A binder for this site on the ComEA family DNA-binding protein from Thomasclavelia had to deal with mixed chemistry. Methionine, leucine and isoleucine lay among acidic and basic side chains, spread over helices and loops. The problem was to cover the greasy parts without stripping water from charges and backbone groups that would then be left with no partner.

The target sequence was: MQLPEGENLISLNNASKEQLMTIKGIGDKTADKIIEYRQKQRFNMIEDIKNISGIGDKTYLRIRSLLCL

The starting antibody Fv was: VH: QVQLQESGPGLVKPSETLSLTCTVSGYSITGNYYWNWIRQPFGKGLEWMGYIDYDGDTTFNPSLKNRVTISRDTSKNQFSLKLSSVTAADTAVYYCARLDGAGLKYYWGQGTTVTVSS VL: DIQMTQSPSSLSASVGDRVTITCRASQDVYSLLNWYQQKPGKAPKLLIYYASKLQSGVPSRFSGSGSGTDYTFTISSLQPEDIATYFCQQFYNHTSTFGGGTKLEIK

Backbone model:
């Protein structure tokens, strides 16, 4: 899948909670878990988001193209 | 590059259904984005009408909810608007627009004017 | 539903003037707010995103500020090509709400 020109990606390590919540499937609790995770350790690859409870393989495949580190 | 083009009748009679189609090129509508209809009455502000997303789920402006249907034809890479029971107040320029997954940027179509008149 | 109140609805200013436009949201939108320029017969063009970030290719005379419910758009030195209508747009909670717009004219 090729990203469109000018695609704006959401940083796992830097985006605000509210920016994360703009992604379909990332609600209040999931965004809190992402922020809690990155306070303890950096996301080193996009696949690391699957370490967040509530984000399985199916969700990851739908959202991975919206993410960057 | 991604292009969006609106098509449909420019004139609709009161009480009838306004129907528009957006043809998308350069990207599949089943990708990662939100496929929107937004209108602008002449000399007035923009009003978001709703979207159909890449999974086929719809969300509508509550003020229009009872009159708006948005659908897609993935084989033609098109999505469509139906607005029922139109009045002169529905006369506007209608835009289709792609909203990126971050909810940040619209990529707008050209816009098409629809006039509701006898 | 989030209401956006934009003011003024119109204004007239001279080349070189500082122009300020405001939007107030009915609730916190967490700086998930954009500013657009729209010229007659054209689709809106994004100028400012996340309340304060300048879109690529947009002149630096355009800026945005604010947080919470109160947001401000500024043109530091008005140019003749800036005649247009300007809109704010919030995108919190997967819905879009636009301000009513500000029609800017040059004296």
């Amino acid at each position: 899948m090729q990203l469109p020109e000018g695609e704006n990606l959401i940083s796992l390590n830097n985006a605000s909670k509210e920016q994360l919540m703009t992604i379909k499937g990332i609600g209040d609790k999931t965004a809190d878990k992402i922020i809690e995770y990155r306070q303890k350790q950096r996301f080193n690859m996009i696949e690391d988001i699957k370490n967040i409870s509530g984000i399985g393989d199916k969700t990851y495949l739908r959202i991975r193209s919206l993410l960057c580190l | 590059q991604v292009q969006l083009q609106e098509s449909g009748p420019g004139l609709v009679k009161p009480s009838e259904t306004l129907s528009l189609t957006c043809t998308v090129s350069g990207y599949s509508i089943t990708g990662n984005y939100y496929w929107n209809w937004i209108r602008q009455p002449f000399g007035k502000g923009l009003e978001w009408m709703g979207y159909i997303d890449y999974d086929g789920d719809t969300t509508f402006n509550p003020s229009l909810k009872n009159r708006v249907t948005i659908s897609r034809d993935t084989s033609k890479n098109q999505f469509s608007l139906k607005l029922s029971s139109v009045t002169a107040a529905d006369t506007a320029v209608y835009y289709c627009a792609r909203l990126d997954g971050a909810g940040l940027k619209y990529y707008w179509g050209q816009g098409t004017t629809v006039t509701v008149s006898s | 539903d989030i209401q956006m109140t934009q003011s003024p609805s119109s204004l007239s200013a001279s080349v070189g003037d500082r122009v300020t436009i405001t939007c107030r949201a009915s609730q916190d939108v967490y700086s998930l707010l954009n500013w657009y320029q729209q010229k007659p017969g054209k689709a809106p063009k994004l100028l400012i995103y996340y309340a304060s970030k300048l879109q690529s290719g947009v002149p630096s005379r355009f800026s945005g500020s604010g947080s919470g419910t109160d947001y401000t758009f500024t043109i530091s030195s008005l140019q003749p090509e800036d005649i247009a209508t300007y809109f704010c747009q919030q995108f919190y909670n997967h819905t879009s709400t636009f301000g009513g717009g500000t029609k800017l004219e040059i004296k």

All the structures and binding outcomes here were computed, and none was measured. Residues are numbered sequentially along each chain, not by an antibody convention.

In the starting model, heavy-chain Asn32 hydrogen-bonded to target Ser65, while heavy-chain Asp53 and Asp55 formed salt bridges with target Lys24 and Arg62, respectively. The light chain lay along the target from Glu18 to Lys24.

The first mutant had tryptophan in place of heavy-chain Tyr27 and tyrosine in place of heavy-chain Gly101, and with both made, predicted binding went up. The glycine, in CDR-H3, had only grazed target Thr22 and Leu66. In a shifted pose, the tyrosine hydrogen-bonded to the backbone of target Asn8 and Leu9 and packed against both, as well as Leu66. Position 27, in CDR-H1, had no steady contact before or after. That made the tyrosine the likelier contributor, though this mutant could not separate them. Both entered the working design.

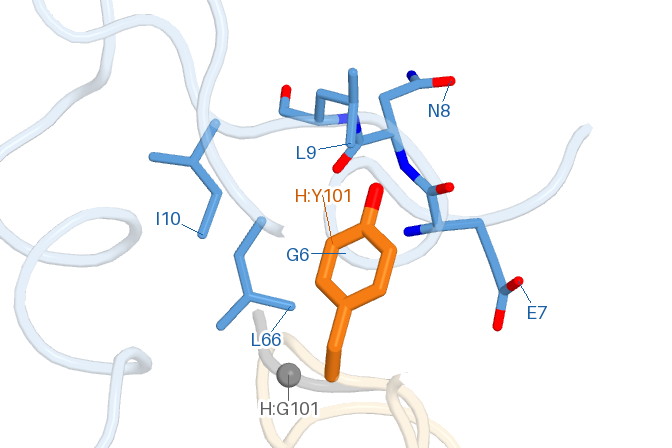
Tyrosine (orange) in place of heavy-chain Gly101 (gray), with target Gly6, Glu7, Asn8, Leu9, Ile10 and Leu66 in blue. Dashes in these pictures mark polar contacts in a single prediction; the text follows the consensus of the predictions, so the two can differ.

With isoleucine in place of heavy-chain Leu99, computed affinity rose. Neither side chain at this CDR-H3 position held a contact with the target, but heavy-chain Trp27 now packed against target Gly6, and heavy-chain Asn32 against target Ser65. Branching closer to the backbone may have adjusted the neighbouring loops. The isoleucine was kept.

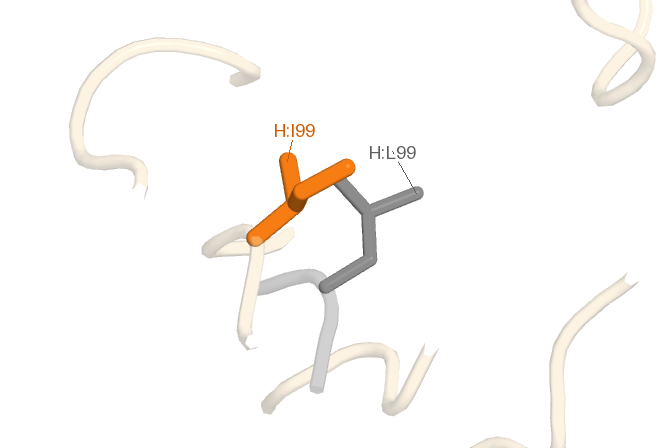
Isoleucine in place of heavy-chain Leu99, with no target residue near enough to draw.

For aspartate in place of heavy-chain Tyr54, there was reason to expect weaker binding. This CDR-H2 tyrosine had hydrogen-bonded to the backbone of target Arg62 and rested on Leu66. Aspartate made a salt bridge with that arginine instead, but the pose moved, and heavy-chain Asn32 gave up its hydrogen bonding to target Ser65 for contact with Arg62. An ion pair apparently did not repay the loss of the ring and its nonpolar contact, and the tyrosine stayed.

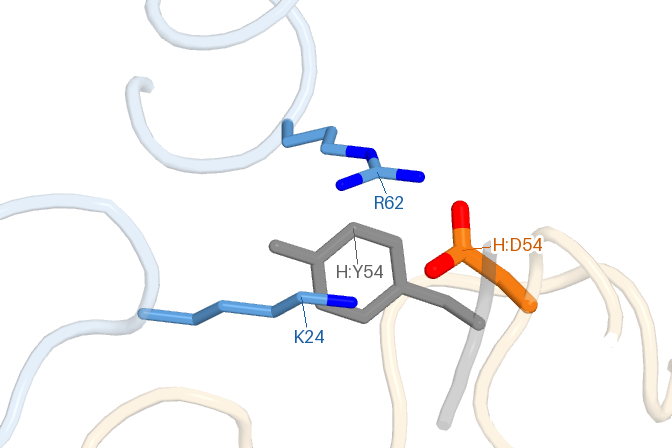
Aspartate in place of heavy-chain Tyr54, with the earlier binder laid onto the new pose beside target Lys24 and Arg62.

The modelled verdict on glycine in place of heavy-chain Tyr101 was reduced binding. In the working design's model, the tyrosine now only brushed target Thr22, and glycine made similarly faint contact with target Ile10, Thr22 and Leu66. However, heavy-chain Trp27 and Tyr33 both lost their hold on target Gly6. This reversion isolated the value of the tyrosine, perhaps as a support for the surrounding interface, and it was retained.

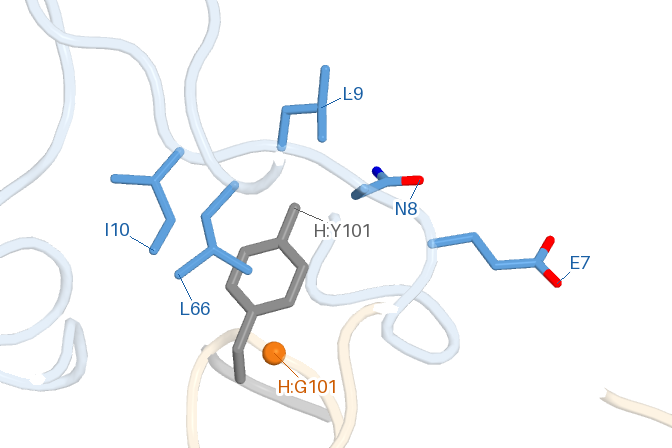
Glycine in place of heavy-chain Tyr101, near target Glu7, Asn8, Leu9, Ile10 and Leu66.

I judged tryptophan in place of heavy-chain Tyr51 neutral for predicted binding. The CDR-H2 tyrosine had just reached target Lys24, and tryptophan found no lasting contact. Heavy-chain Asp55 and Asp57 gained salt bridges to that lysine, while light-chain His94 lost hydrogen bonds to the backbone of target Thr22 and Lys24. Gains and losses may have cancelled, and the substitution was not adopted.

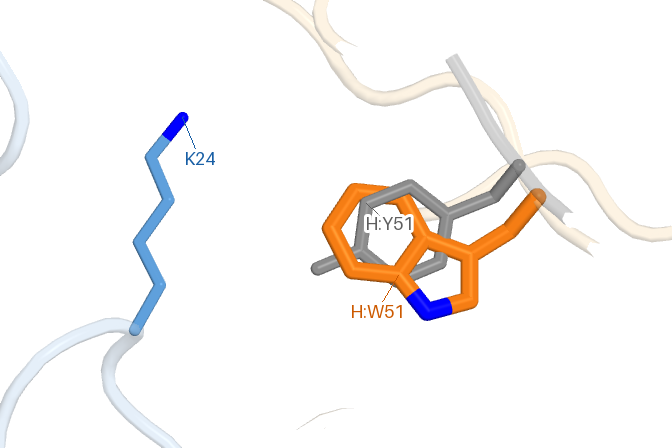
Tryptophan in place of heavy-chain Tyr51, beside target Lys24.

Once threonine stood in place of heavy-chain Asp100, the binder was predicted to grip more loosely than the working design. The CDR-H3 aspartate had hydrogen-bonded to target Asn8, whereas threonine simply leaned on target Glu7, and CDR-H1 lost contacts with target Gly6 and Ser65. A carboxylate was plausibly the better partner for the asparagine's amide, and the aspartate remained.

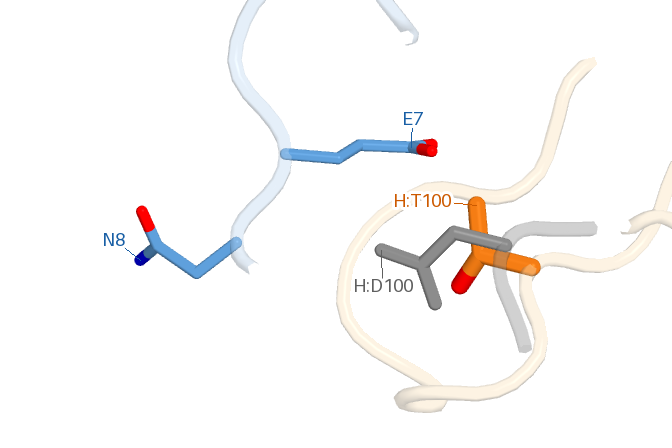
Threonine in place of heavy-chain Asp100, with target Glu7 and Asn8.

When glutamate was put in place of light-chain Leu32, predicted binding fell sharply. The leucine, in CDR-L1, had packed against target Glu18 and Met21. The mutant could not be placed reliably on the target, so its contacts were unknown. My inference was that it removed a hydrophobic partner for the methionine and brought like charges together. It was discarded.

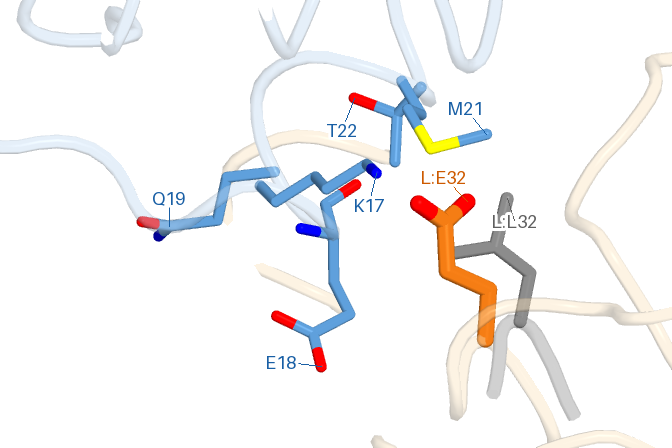
Glutamate in place of light-chain Leu32, laid onto the earlier design's pose, with target Lys17, Glu18, Gln19, Met21 and Thr22.

With histidine in place of heavy-chain Tyr101, modelled affinity went down. Where tyrosine had skimmed target Thr22, histidine hydrogen-bonded to target Glu7 and packed against Ile10 and Leu66, so the local contacts did not explain the result. As with glycine, CDR-H1 let go of target Gly6, again suggesting an indirect role for the larger ring. Tyrosine kept its place.

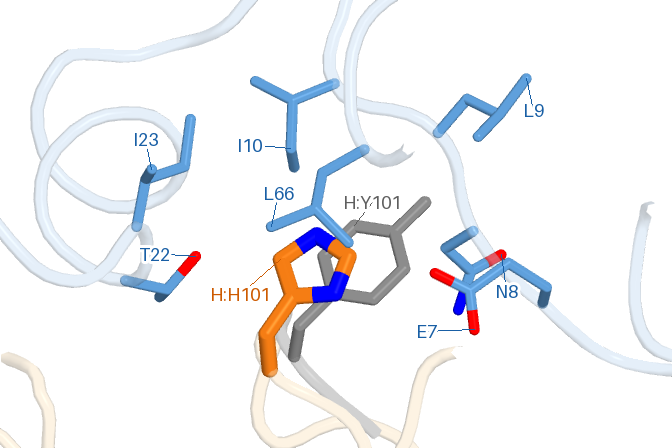
Histidine in place of heavy-chain Tyr101, among target residues including Glu7, Ile10, Thr22 and Leu66.

Phenylalanine in place of heavy-chain Asn32, together with serine in place of light-chain Tyr30, gave reason to expect much weaker binding. The CDR-H1 asparagine had hydrogen-bonded to target Glu7 and Ser65, and the CDR-L1 tyrosine had covered target Met21 and Asp28. No trustworthy pose emerged for the mutant. A phenyl ring could not supply those hydrogen bonds, and serine offered far less surface, so either substitution or both could have been responsible. Neither was kept.

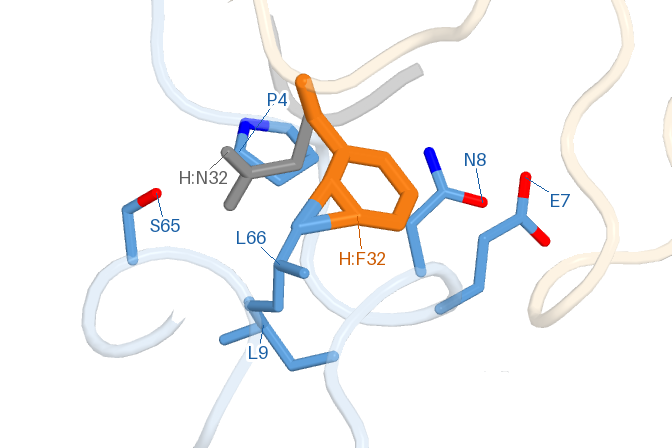
Phenylalanine in place of heavy-chain Asn32, with target Pro4, Glu7, Asn8, Leu9, Ser65 and Leu66.

The computed verdict on phenylalanine in place of light-chain Tyr50 was improved binding. Both rings, in CDR-L2, lay against target Glu18, Gln19 and Thr22, so the contacts offered no explanation. The tyrosine hydroxyl had no hydrogen bond to the target, and removing it may have saved the cost of partly burying a polar group. Phenylalanine joined the working design.

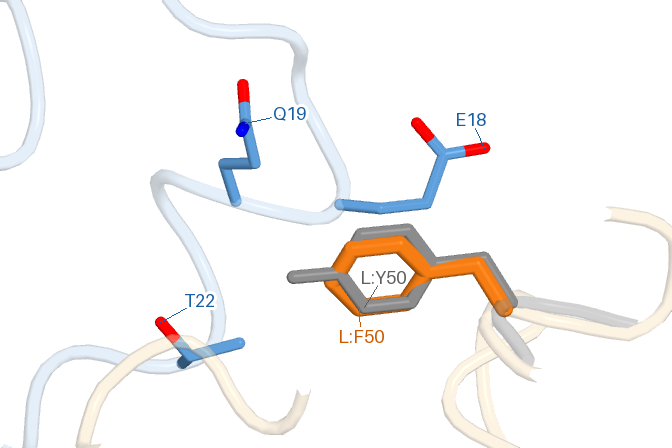
Phenylalanine in place of light-chain Tyr50, with target Glu18, Gln19 and Thr22.

I called arginine in place of light-chain Tyr92 a draw for predicted binding. The CDR-L3 tyrosine had rested on target Met21, whereas arginine settled on no target residue, and heavy-chain Asp100 stopped packing against target Asn8. Those contacts seemed dispensable here. The working design stayed as it was.

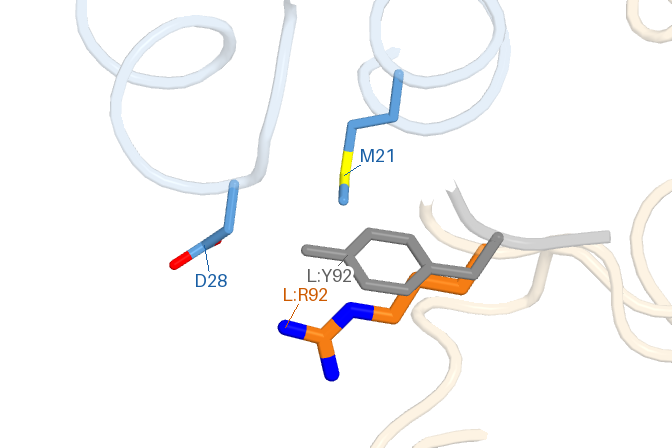
Arginine in place of light-chain Tyr92, near target Met21 and Asp28.

Once alanine was in place of light-chain Ser31, the expected grip was about as tight as before. Both small CDR-L1 side chains scarcely reached target Glu18, suggesting that the hydroxyl mattered little. A new hydrogen bond from heavy-chain Tyr33 to target Asn8 brought no evident benefit, and serine was retained.

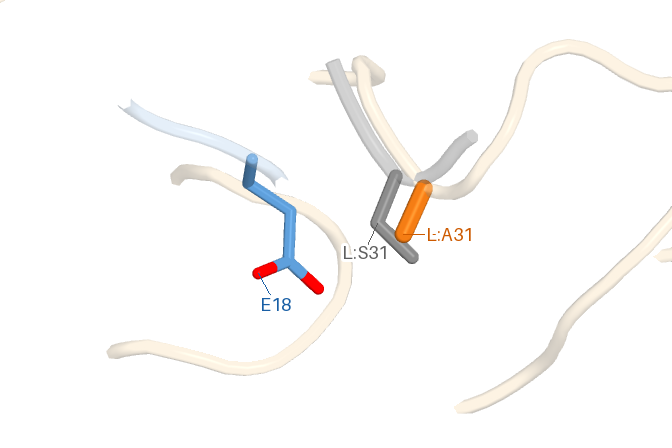
Alanine in place of light-chain Ser31, beside target Glu18.

When tyrosine was restored in place of heavy-chain Trp27, predicted binding stayed put. A glancing contact between tryptophan and target Glu5 gave way to a hydrogen bond between tyrosine and target Glu7. Either aromatic residue evidently served, which supported heavy-chain Tyr101 as the main source of the first mutant's gain. The working design kept its tryptophan.

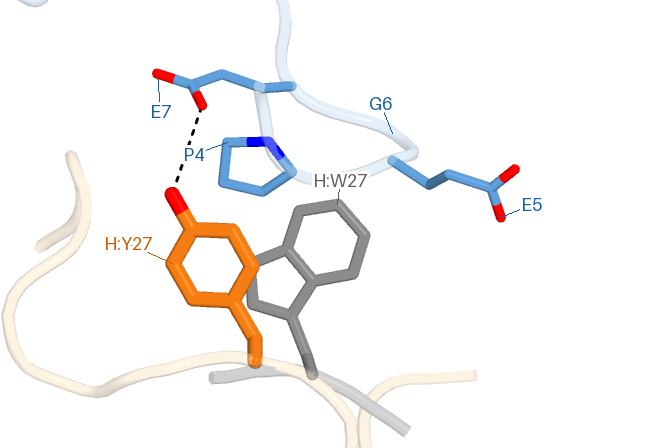
Tyrosine in place of heavy-chain Trp27, with target Pro4, Glu5, Gly6 and Glu7.

The next mutant combined lysine in place of heavy-chain Tyr33, leucine in place of heavy-chain Asp55, isoleucine in place of heavy-chain Leu104 and arginine in place of light-chain Tyr92. Under these substitutions, computed affinity went up. In CDR-H1, the tyrosine had only grazed target Glu5, Gly6 and Asn8, whereas lysine hydrogen-bonded to the backbone of Glu7 and brought positive charge to that acidic loop. In CDR-H2, the aspartate by now hardly met target Arg62, and leucine packed against it, possibly along its aliphatic stem.

The new CDR-H3 isoleucine brushed target Asn8, where its predecessor had made no steady contact. The light-chain arginine, neutral alone earlier, again gave up target Met21, and heavy-chain Asn32 lost its hydrogen bond to the side chain of target Ser65. No single substitution could be credited, and all were carried forward.

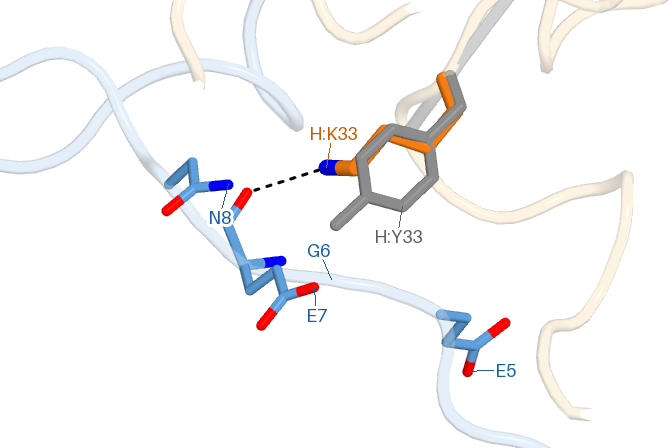
Lysine in place of heavy-chain Tyr33, with target Glu5, Gly6, Glu7 and Asn8.

Another mutant combined tyrosine in place of heavy-chain Trp27, leucine in place of heavy-chain Asn32, tyrosine in place of heavy-chain Lys33 and tyrosine in place of light-chain Phe50. There was reason to expect far weaker binding. The asparagine had hydrogen-bonded with the target backbone at Glu5, Glu7 and Ser65, but in a shifted pose leucine merely skimmed target Pro4, Leu9, Ser65 and Leu66. Heavy-chain Tyr27 lay on target Gln2 and Glu5, where tryptophan had spanned Pro4 to Glu7, and heavy-chain Tyr33 bonded to target Glu5 instead of Glu7.

Light-chain Tyr50 kept only faint contact with target Gln19 and Thr22, and light-chain His94 lost target Lys24. I suspected the missing asparagine, but phenylalanine's earlier gain had also been reversed, and the effects could not be separated. The mutant was set aside.

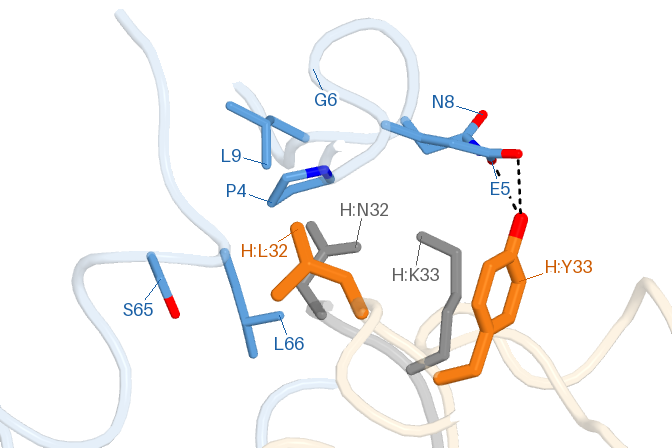
Leucine in place of heavy-chain Asn32 and tyrosine in place of heavy-chain Lys33, with target residues including Pro4, Glu5, Leu9, Ser65 and Leu66.

The best design was therefore the working design carrying heavy-chain Trp27, Lys33, Leu55, Ile99, Tyr101 and Ile104, with light-chain Phe50 and Arg92. It was predicted to bind far better than the start, although its modelled interface was only moderately certain.

Its sequence was: VH: QVQLQESGPGLVKPSETLSLTCTVSGWSITGNKYWNWIRQPFGKGLEWMGYIDYLGDTTFNPSLKNRVTISRDTSKNQFSLKLSSVTAADTAVYYCARIDYAGIKYYWGQGTTVTVSS VL: DIQMTQSPSSLSASVGDRVTITCRASQDVYSLLNWYQQKPGKAPKLLIYFASKLQSGVPSRFSGSGSGTDYTFTISSLQPEDIATYFCQQFRNHTSTFGGGTKLEIK

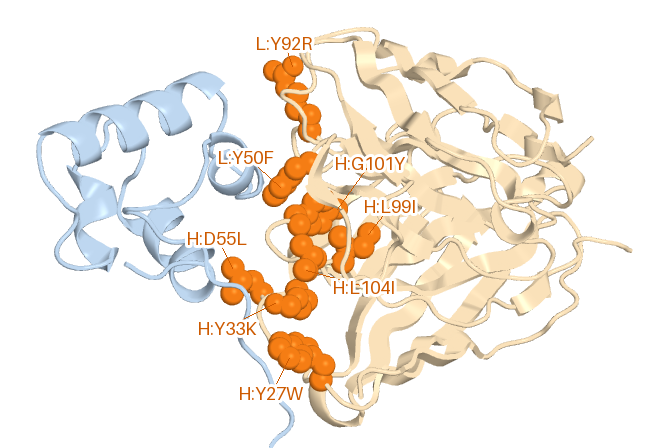
The whole final complex, with the target pale blue, the binder pale orange and the side chains that differ from the start as orange spheres.

Along the target loop from Pro4 to Asn8, the predictions favored hydrogen-bonding partners: aspartate at heavy-chain 100 and probably asparagine at 32 and lysine at 33, though these last were only changed alongside other residues. Either tryptophan or tyrosine served at heavy-chain 27. Tyrosine at heavy-chain 101 and isoleucine at 99 were preferred despite little or no direct contact in the final model. Near target Arg62 and Leu66, the models favored tyrosine at heavy-chain 54 and accommodated leucine at 55.

Against target Glu18 to Thr22, they favored nonpolar side chains, namely leucine at light-chain 32 and phenylalanine at 50. Light-chain Tyr30 covered target Met21 and Asp28, and light-chain His94 bonded to the target backbone at Thr22 and Lys24, but neither was tested alone. The predictions argued against putting acids at light-chain 32 or heavy-chain 54, even where a salt bridge was on offer, against shrinking heavy-chain 101 and, more tentatively, against a hydrophobic side chain at heavy-chain 32.